# Refining an antibody interface with a YlbF family regulator

The target, a YlbF family regulator: MNVYDEAHALARALKESPEYTTYLALKEKVSENDDLSASINDFQAKQFQLQAQQVLGGEMGSDMMEQIQNLYQILLKDPLAAQYLQAEFAFTRLVSDVYGILGEVIRLGPQE

The starting antibody Fv: VH: QVQLVESGAEVKKPGSSVKVSCKASGGFFIFFVISWVRQAPGRGLEWMGRFIVFSDTANYAQNFPGRVTITADKSTSTVYMELRSLTSDDTAVYYCARAFNYPILDVWGQGTMVTVSS VL: AIRMTQSPSTLSASVGDRVTITCRASQTVLFYLAWYQQKPGKAPKLLIYDAVFLDSGVPSRFSGSGSGTEFTLTISSLQPDDFATYYCQQGFDTSELTFGQGTRLEIK

This is the structural model for those sequences.
């Protein structure tokens, strides 16, 4: 058993995981609807802007907050959009945690 | 599976300081954001502050003016919370928690009981 | 800081009951609201994030709803494992995370 065999086994496990398969299936369905895709992208861009303003010390106008709130409510009424948002969260967390397991072994540089 | 393991219980005198450790495993420590939350006996949860490992920065709750310092040691994947000028009102269980997507505390340590008594 | 107020403070219920816990914010938190479950002597456990989404492994009898300043946690059919204290937490103001005072759910 060697490192490359285990790396392929990990990739296979990720591809077979419910987080991956659910996310990809939902992403494909969302991509077939241009209006829905645009709405999700707009929502996520506005969330990023809100977070950046909170970290960097900007003011968020009441119109932007209302837009984020309204977009979220609209997306939640669409079962496909709601499922996509949840699946993206779950998949992103899984990927982050898996990379962290590798990071525990791979301690590059002079620090342990 | 991300895990957080905290240091053991402590008994302290008023006016002293306490430093609680939180060792992380099973994740990519450089991307961790660790919050500290305390709970006095029979009371609710109180956020104390957080440490963002990537940027090596901390943010502190307003309720602890100048009394809290949160730091990290990347070589040991450990975050520390130091609370100074202890009084009996600081008797509580102190939790560390991993924040995912900033404010969502999805993984918690087991808690550290700190007792402040004369 | 954004004040979070839960009601009721204590709730008595029987296995099989439908229970609802409310959380009110002193100002809008949009949808950045989480729910936690805590059993005596244990750390809190994340149940719901972004007001409505269940964390992985959380039973489907739990649900969240609400936005802005008013939110609810519902347990559709109470199980023995659900007797615990529940906390809401706002994540809109990331500079000062705040929790509700808690709701203790007791067996009747």
């Amino acid at each position: 058993m060697n490192v490359y065999d285990e790396a392929h086994a990990l990739a296979r496990a990720l591809k077979e995981s419910p987080e991956y398969t659910t996310y990809l299936a939902l992403k494909e369905k969302v991509s077939e609807n241009d209006d829905l895709s645009a709405s999700i992208n707009d929502f996520q861009a506005k969330q990023f802007q809100l977070q950046a303003q909170q970290v960097l010390g900007g003011e968020m106008g009441s119109d932007m907050m209302e837009q984020i709130q309204n977009l979220y409510q609209i997306l939640l009424k669409d079962p496909l959009a709601a499922q996509y948002l949840q699946a993206e969260f779950a998949f992103t967390r899984l990927v982050s945690d898996v990379y962290g397991i590798l990071g525990e072994v791979i301690r590059l540089g002079p620090q342990e | 599976q991300v895990q957080l393991v905290e240091s053991g219980a402590e008994v302290k005198k008023p006016g002293s300081s306490v430093k609680v450790s939180c060792k992380a495993s099973g994740g990519f420590f450089i991307f961790f954001v660790i919050s500290w939350v305390r709970q006095a006996p029979g009371r609710g949860l109180e956020w104390m502050g957080r440490f963002i490992v990537f940027s090596d920065t901390a943010n502190y709750a307003q309720n602890f003016p100048g009394r809290v310092t949160i730091t990290a040691d990347k070589s040991t994947s450990t975050v520390y919370m130091e609370l100074r000028s202890l009084t009996s009102d600081d008797t509580a269980v102190y939790y560390c928690a991993r924040a995912f997507n900033y404010p969502i505390l999805d993984v918690w340590g087991q808690g550290t009981m700190v007792t402040v008594s004369s | 800081a954004i004040r979070m107020t839960q009601s009721p403070s204590t709730l008595s219920a029987s296995v099989g009951d439908r229970v609802t816990i409310t959380c009110r914010a002193s100002q809008t938190v949009l949808f950045y609201l989480a729910w936690y479950q805590q059993k005596p002597g244990k750390a809190p456990k994340l149940l719901i994030y972004d007001a409505v989404f269940l964390d992985s492994g959380v039973p489907s009898r739990f649900s969240g709803s609400g936005s802005g300043t008013e939110f609810t946690l519902t347990i559709s059919s109470l199980q023995p494992d659900d007797f615990a204290t529940y906390y809401c937490q706002q994540g809109f103001d990331t500079s000062e995370l705040t929790f509700g005072q808690g709701t203790r759910l007791e067996i009747k």

Antibody residues are marked HC (heavy chain) or LC (light chain) and numbered sequentially along each chain; unmarked residues belong to the target. The site is mostly helical. The light chain covers a largely hydrophobic surface including F43, I68, Y72 and L76, both chains meet F89 and R93, and the heavy chain extends past D97 to R107. Every verdict on binding comes from predicted structures, so structures and outcomes alike are computed, not measured.

## Variant 1

HC Y102F removes a hydroxyl from a CDR-H3 ring that rests against V55. The prediction is essentially unchanged, and the starting design remains the running best. The phenylalanine keeps no steady contact, suggesting that V55 contributes little here.

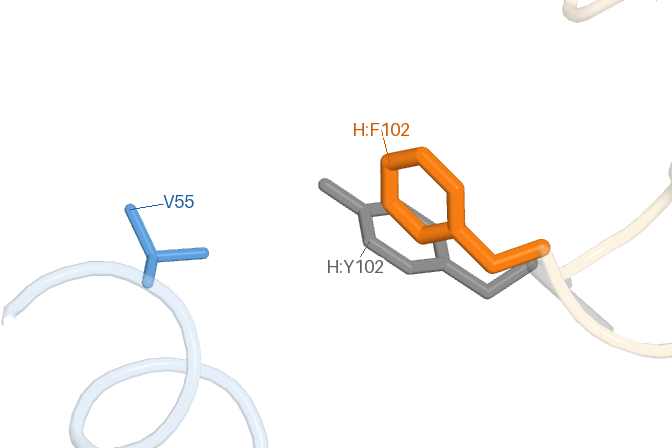
HC Y102F beside V55, with the old side chain gray, the new one orange and the target blue. Dashes in these pictures mark polar contacts in a single prediction; some don't hold up in repeat predictions, and the text doesn't count them.

## Variant 2

HC F100T replaces a CDR-H3 ring lying across F89, T92 and R93. LC Y49F alters another neighbor of F89, and LC S56T a hydrogen-bond partner of R93.

The result is a large predicted loss. The pose shifts, HC T100 only grazes F89, and LC T56 loses the hydrogen bond, although LC F49 still meets F89. Threonine is probably too small to replace the ring, but no change is isolated.

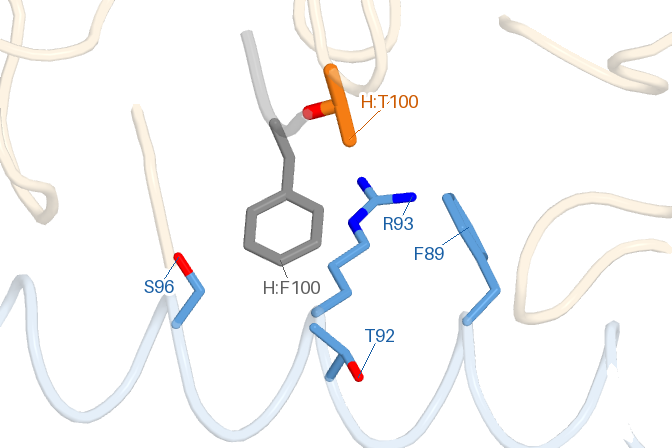
HC F100T with F89, T92 and R93.

## Variant 3

LC F31Y alters a CDR-L1 ring contacting F43, I68 and Y72. LC F53N replaces a CDR-L2 ring nestled among Y72, L76, A82, L85 and Q86. LC S56T again modifies the partner of R93.

This variant comes out far behind in the prediction. LC Y31 hydrogen-bonds to Q47 but leaves F43, LC N53 hydrogen-bonds to Y72 but leaves L76, A82 and L85, and LC T56 merely brushes R93. The new polar contacts apparently cannot repay the lost packing.

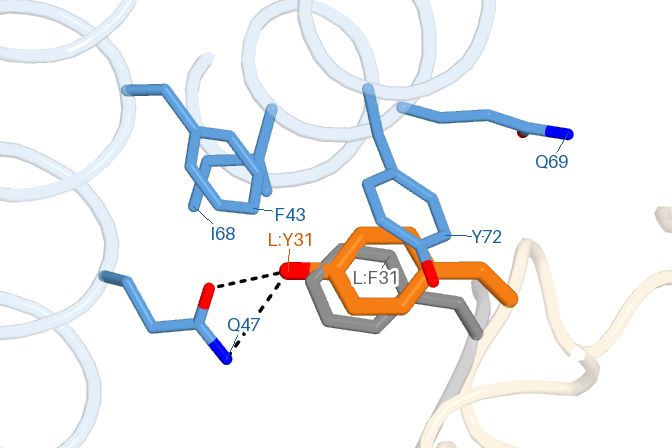
LC F31Y with F43, Q47, I68 and Y72.

## Variant 4

HC F31K puts lysine in place of a CDR-H1 phenylalanine with no steady target contact. The modelled interface improves, making this the running best.

The lysine has no steady contact either. Elsewhere, HC V2 gains contact with D97 while HC N101 loses F89, but the contacts do not clearly explain the gain.

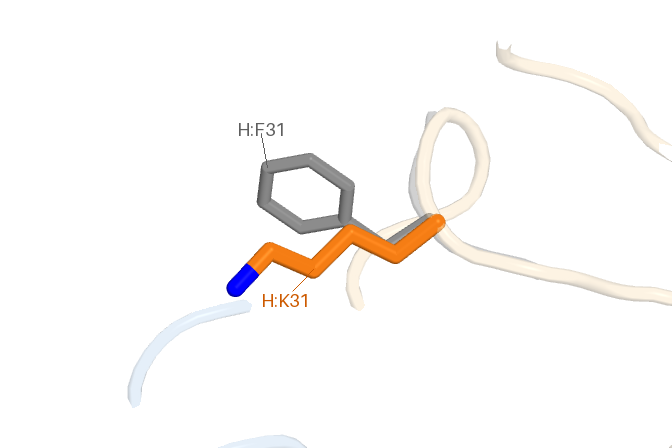
HC F31K, with no target residue close enough to draw.

## Variant 5

HC G27A enlarges a CDR-H1 glycine skimming D97, G100 and E104. HC I52V shortens a CDR-H2 residue without steady contact, and LC F53N again replaces the ring beside Y72 and L76.

The modelled interface deteriorates sharply. HC A27 gains a backbone hydrogen bond to E104 and HC V52 grazes V55, while LC N53 holds only a hydrogen bond to Y72. Lost ring packing is again the likely cost.

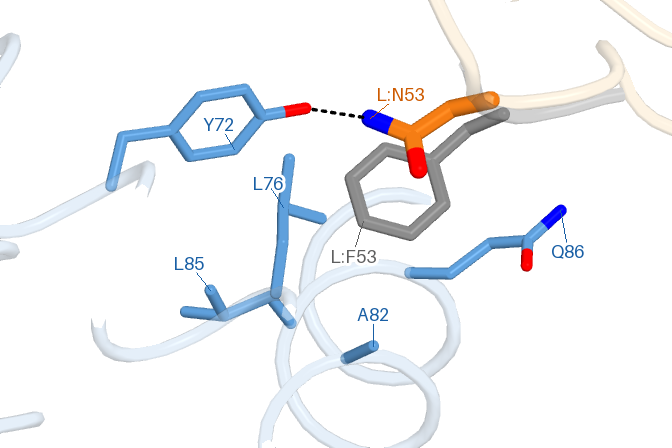
LC F53N with Y72, L76, A82, L85 and Q86.

## Variant 6

HC I104Y enlarges a CDR-H3 residue touching F89, while HC D106Q and LC D55F replace both aspartates that form salt bridges with R93.

A large predicted loss follows. LC F55 lies against F89 and R93, but HC Q106 scarcely reaches them and HC Y104 has no steady contact. The pose shifts, and the salt bridge from HC R98 to D97 also breaks. Neutral side chains probably serve the positively charged R93 poorly.

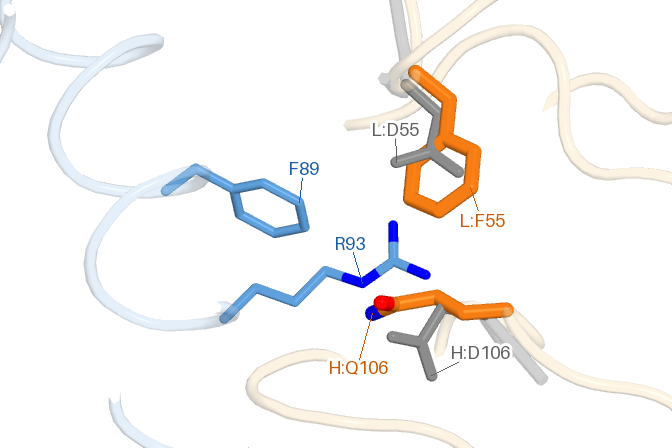
LC D55F and HC D106Q with F89 and R93.

## Variant 7

LC F53V substitutes a small hydrophobic side chain for the ring among Y72, L76, A82, L85 and Q86. The variant falls far behind in the prediction.

Valine reaches only Q86. This single change shows that the position matters, and suggests that it needs size as well as hydrophobicity.

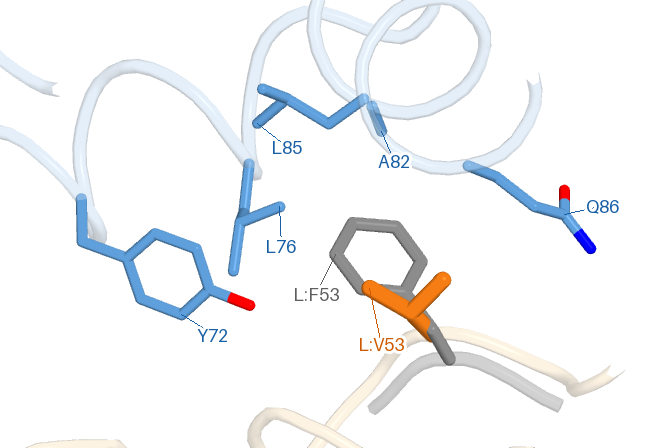
LC F53V with Y72, L76, A82, L85 and Q86.

## Variant 8

HC Y102F returns, now alongside HC K31, at the ring touching V55. The prediction holds level, so the change is not kept. This time phenylalanine retains V55, and the hydroxyl again seems dispensable.

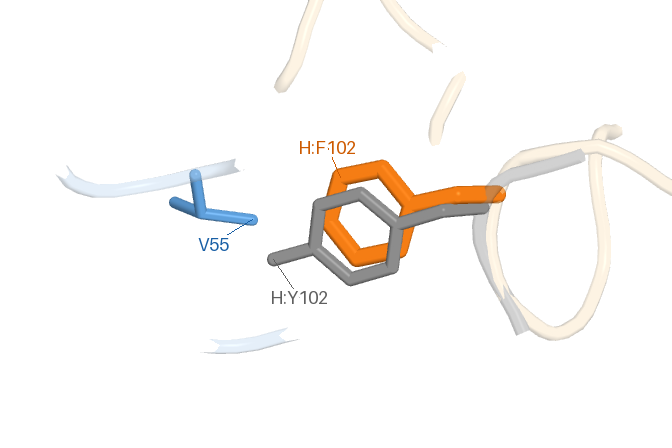
HC Y102F beside V55.

## Variant 9

HC G27Y adds a ring where glycine skims D97, G100 and E104. LC V52M lengthens a CDR-L2 neighbor of L76, and LC T94Y enlarges a CDR-L3 residue grazing Q54.

Together they bring a large predicted loss. HC Y27 meets G100, LC M52 keeps L76, and LC Y94 reaches Q54 and V55. However, LC F53 loses Y72 and L76, so the added bulk may unseat that ring.

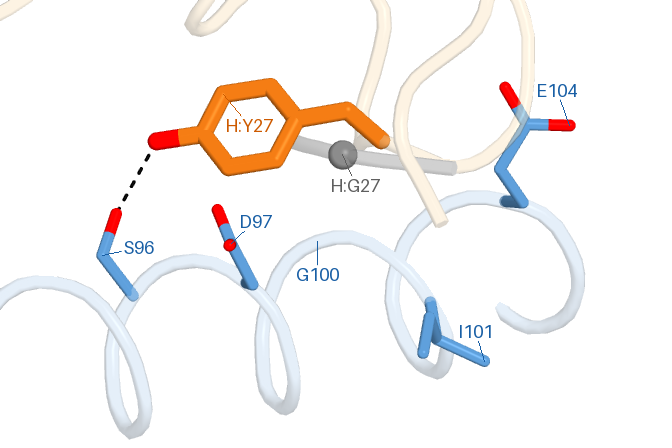
HC G27Y with D97, G100 and E104.

## Variant 10

HC F28Y adds a hydroxyl to a CDR-H1 ring against Y99, G100 and G103. HC I104L reshapes a neighbor of F89, and LC L54N alters a residue whose backbone hydrogen-bonds to Q86.

The combination gives a predicted gain and becomes the running best. HC Y28 covers G100 and G103 and adds a backbone-to-backbone hydrogen bond with G100, while the other two positions keep their contacts. The loop may sit better against the helix, though credit cannot be assigned to one change.

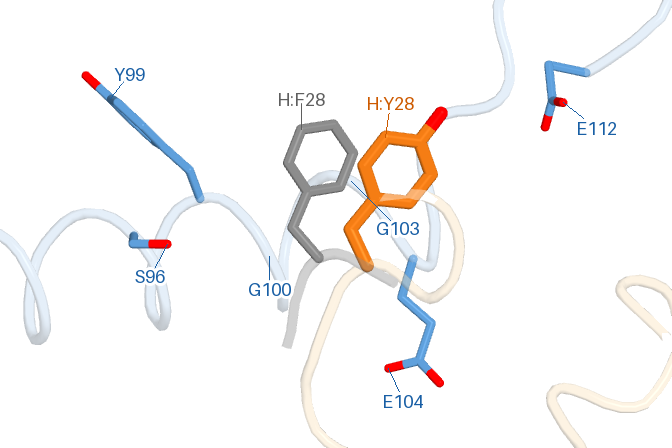
HC F28Y with Y99, G100 and G103.

## Variant 11

HC G26W and HC G27Q enlarge two glycines lightly touching the surface around I101 and E104. LC N54Q lengthens the residue bonded through its backbone to Q86.

The modelled interface is about as good as before, and the running best stays. HC W26 and HC Q27 make only glancing contacts, and the Q86 bond persists. Extra size seems to earn little without close packing.

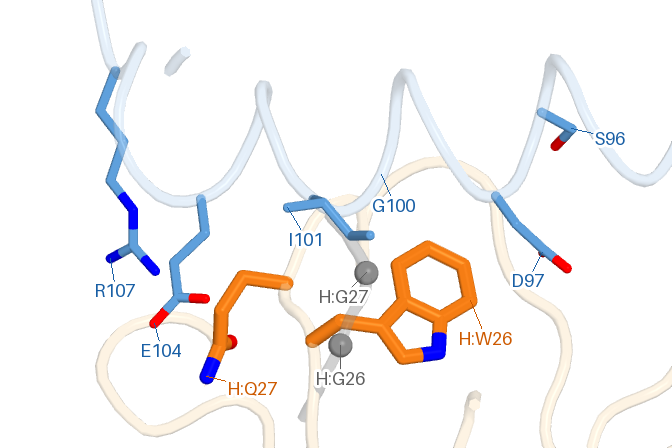
HC G26W and HC G27Q with D97, G100, I101 and E104.

## Variant 12

HC V53P places proline at a CDR-H2 position without steady contact. HC Y102F alters the ring now just brushing V55, and LC N54L restores the original leucine beside Q86.

This variant comes out ahead in the prediction and becomes the running best. Neither new HC residue holds a steady contact, and the backbone bond to Q86 remains. Proline might stiffen its loop, but the contacts leave the gain unexplained.

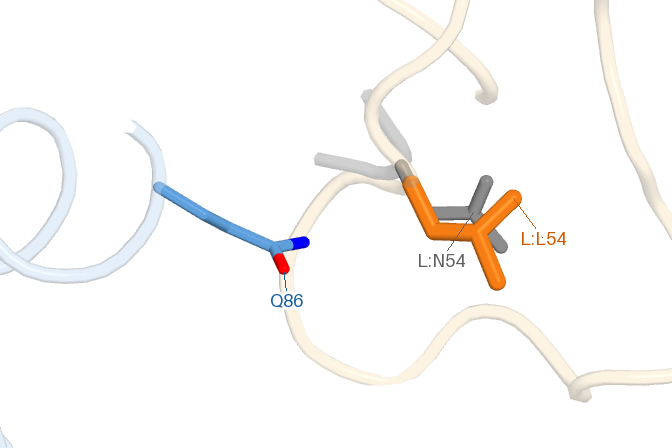
LC N54L beside Q86.

## Variant 13

HC D106Q removes a charge paired with R93. LC Y49M replaces a framework ring against F89, and LC S56Q lengthens a residue now grazing R93.

The predicted loss is large. HC Q106 touches R93 without a salt bridge, LC M49 keeps F89, and LC Q56 hydrogen-bonds to E19. Meanwhile, HC F100 and HC L104 both lose F89. The missing charge and rearranged packing may each contribute.

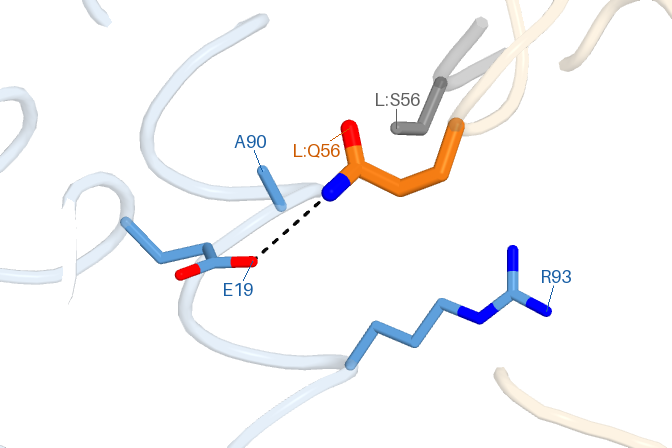
LC S56Q with E19, A90 and R93.

## Variant 14

HC F100Y adds a hydroxyl to the ring on F89, T92 and R93. HC N101K lengthens a residue brushing F89, and LC L30H replaces a CDR-L1 leucine against M65 and Q69.

The modelled interface deteriorates. HC Y100 hydrogen-bonds to the R93 backbone but loses T92, HC K101 meets F89, and LC H30 loses Q69. The more polar replacements may fit these surfaces less snugly.

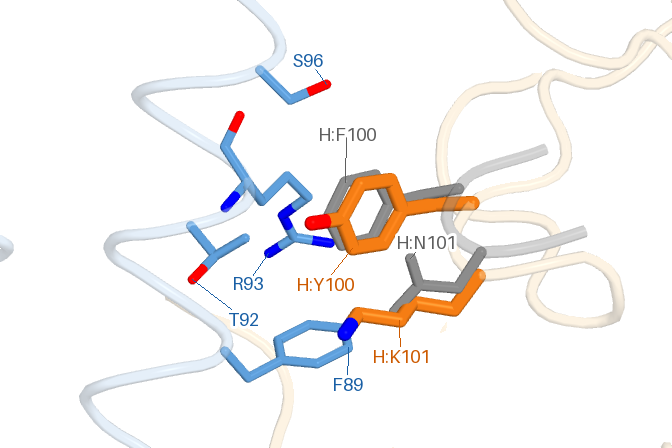
HC F100Y and HC N101K with F89, T92 and R93.

## Variant 15

HC G27N and HC F32L alter CDR-H1 residues grazing I101 and E104, and D97, respectively. LC F31A removes the ring against F43, I68 and Y72.

The prediction puts this variant far behind. HC N27 gains G100 and HC L32 has no steady contact, while LC A31 retains only Y72. LC L30 also loses M65, and LC F53 loses Y72, suggesting that the missing ring helped seat its neighbors.

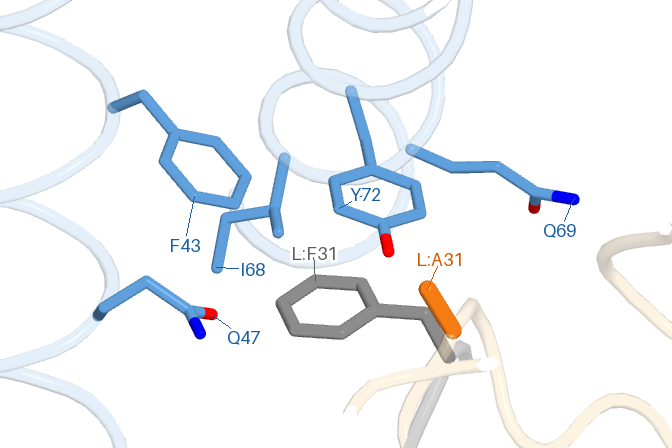
LC F31A with F43, I68 and Y72.

## Variant 16

HC Y28F removes the hydroxyl from a ring now contacting D97, G100 and I101. There is no clear predicted difference, and tyrosine stays. Phenylalanine keeps only I101, so the hydroxyl and the other contacts appear to matter little.

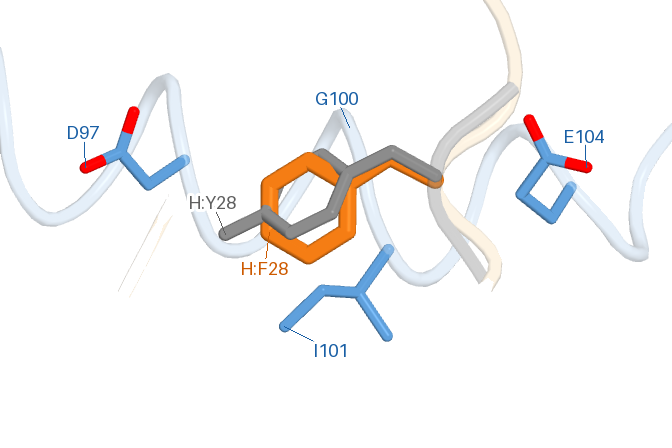
HC Y28F with D97, G100 and I101.

## Variant 17

HC G27K adds a charge where glycine skims I101 and E104. HC F29L replaces a ring against G103, E104 and R107, and HC D106R reverses a charge paired with R93.

The outcome is a large predicted loss. No reliable binding pose emerges, so new contacts cannot be described. Repulsion between HC R106 and R93 is one plausible cause.

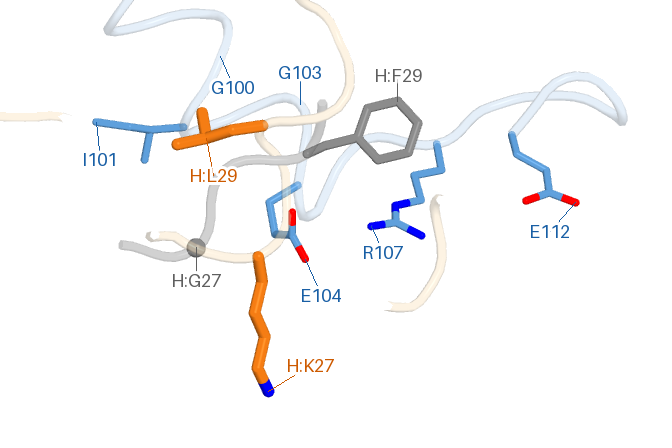
HC F29L and HC G27K laid onto the earlier design's pose, with G103, E104 and R107.

## The resulting design

The best design overall is variant 12: VH: QVQLVESGAEVKKPGSSVKVSCKASGGYFIKFVISWVRQAPGRGLEWMGRFIPFSDTANYAQNFPGRVTITADKSTSTVYMELRSLTSDDTAVYYCARAFNFPLLDVWGQGTMVTVSS VL: AIRMTQSPSTLSASVGDRVTITCRASQTVLFYLAWYQQKPGKAPKLLIYDAVFLDSGVPSRFSGSGSGTEFTLTISSLQPDDFATYYCQQGFDTSELTFGQGTRLEIK

It comes out far ahead of the start in the prediction, with a confidently modelled interface. It carries HC F28Y, HC F31K, HC V53P, HC Y102F and HC I104L; the light chain ends as it began.

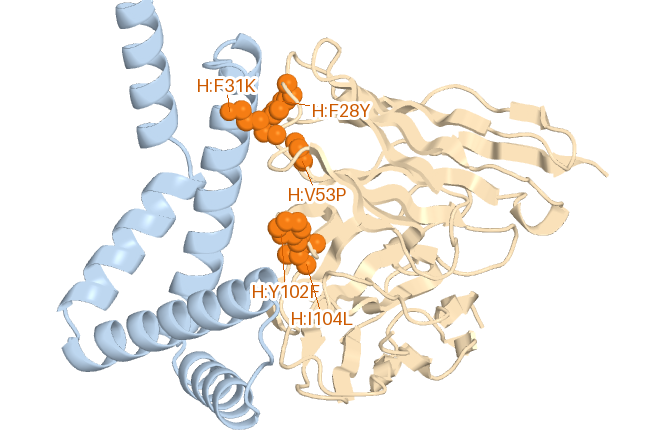
The whole final complex, with the target pale blue, the antibody pale orange and side chains that differ from the start as orange spheres.

## What this target wants

The predictions favor large hydrophobic rings at LC F53, among Y72, L76 and L85; at LC F31, against F43, I68 and Y72; and at HC F100, across F89, T92 and R93. The evidence is firmest for LC F53, since the other two were only changed in combinations.

They also favor keeping complementary charges: HC D106 and LC D55 against R93, and HC R98 against D97. Tyrosine and phenylalanine serve about equally at HC 28 and HC 102. LC 54 reaches Q86 through its backbone and accepts several side chains.

Modelled gains come with conservative changes or changes outside direct contact. Avoid shrinking the central rings, trading their packing for isolated hydrogen bonds, or removing or reversing the negative charges beside R93.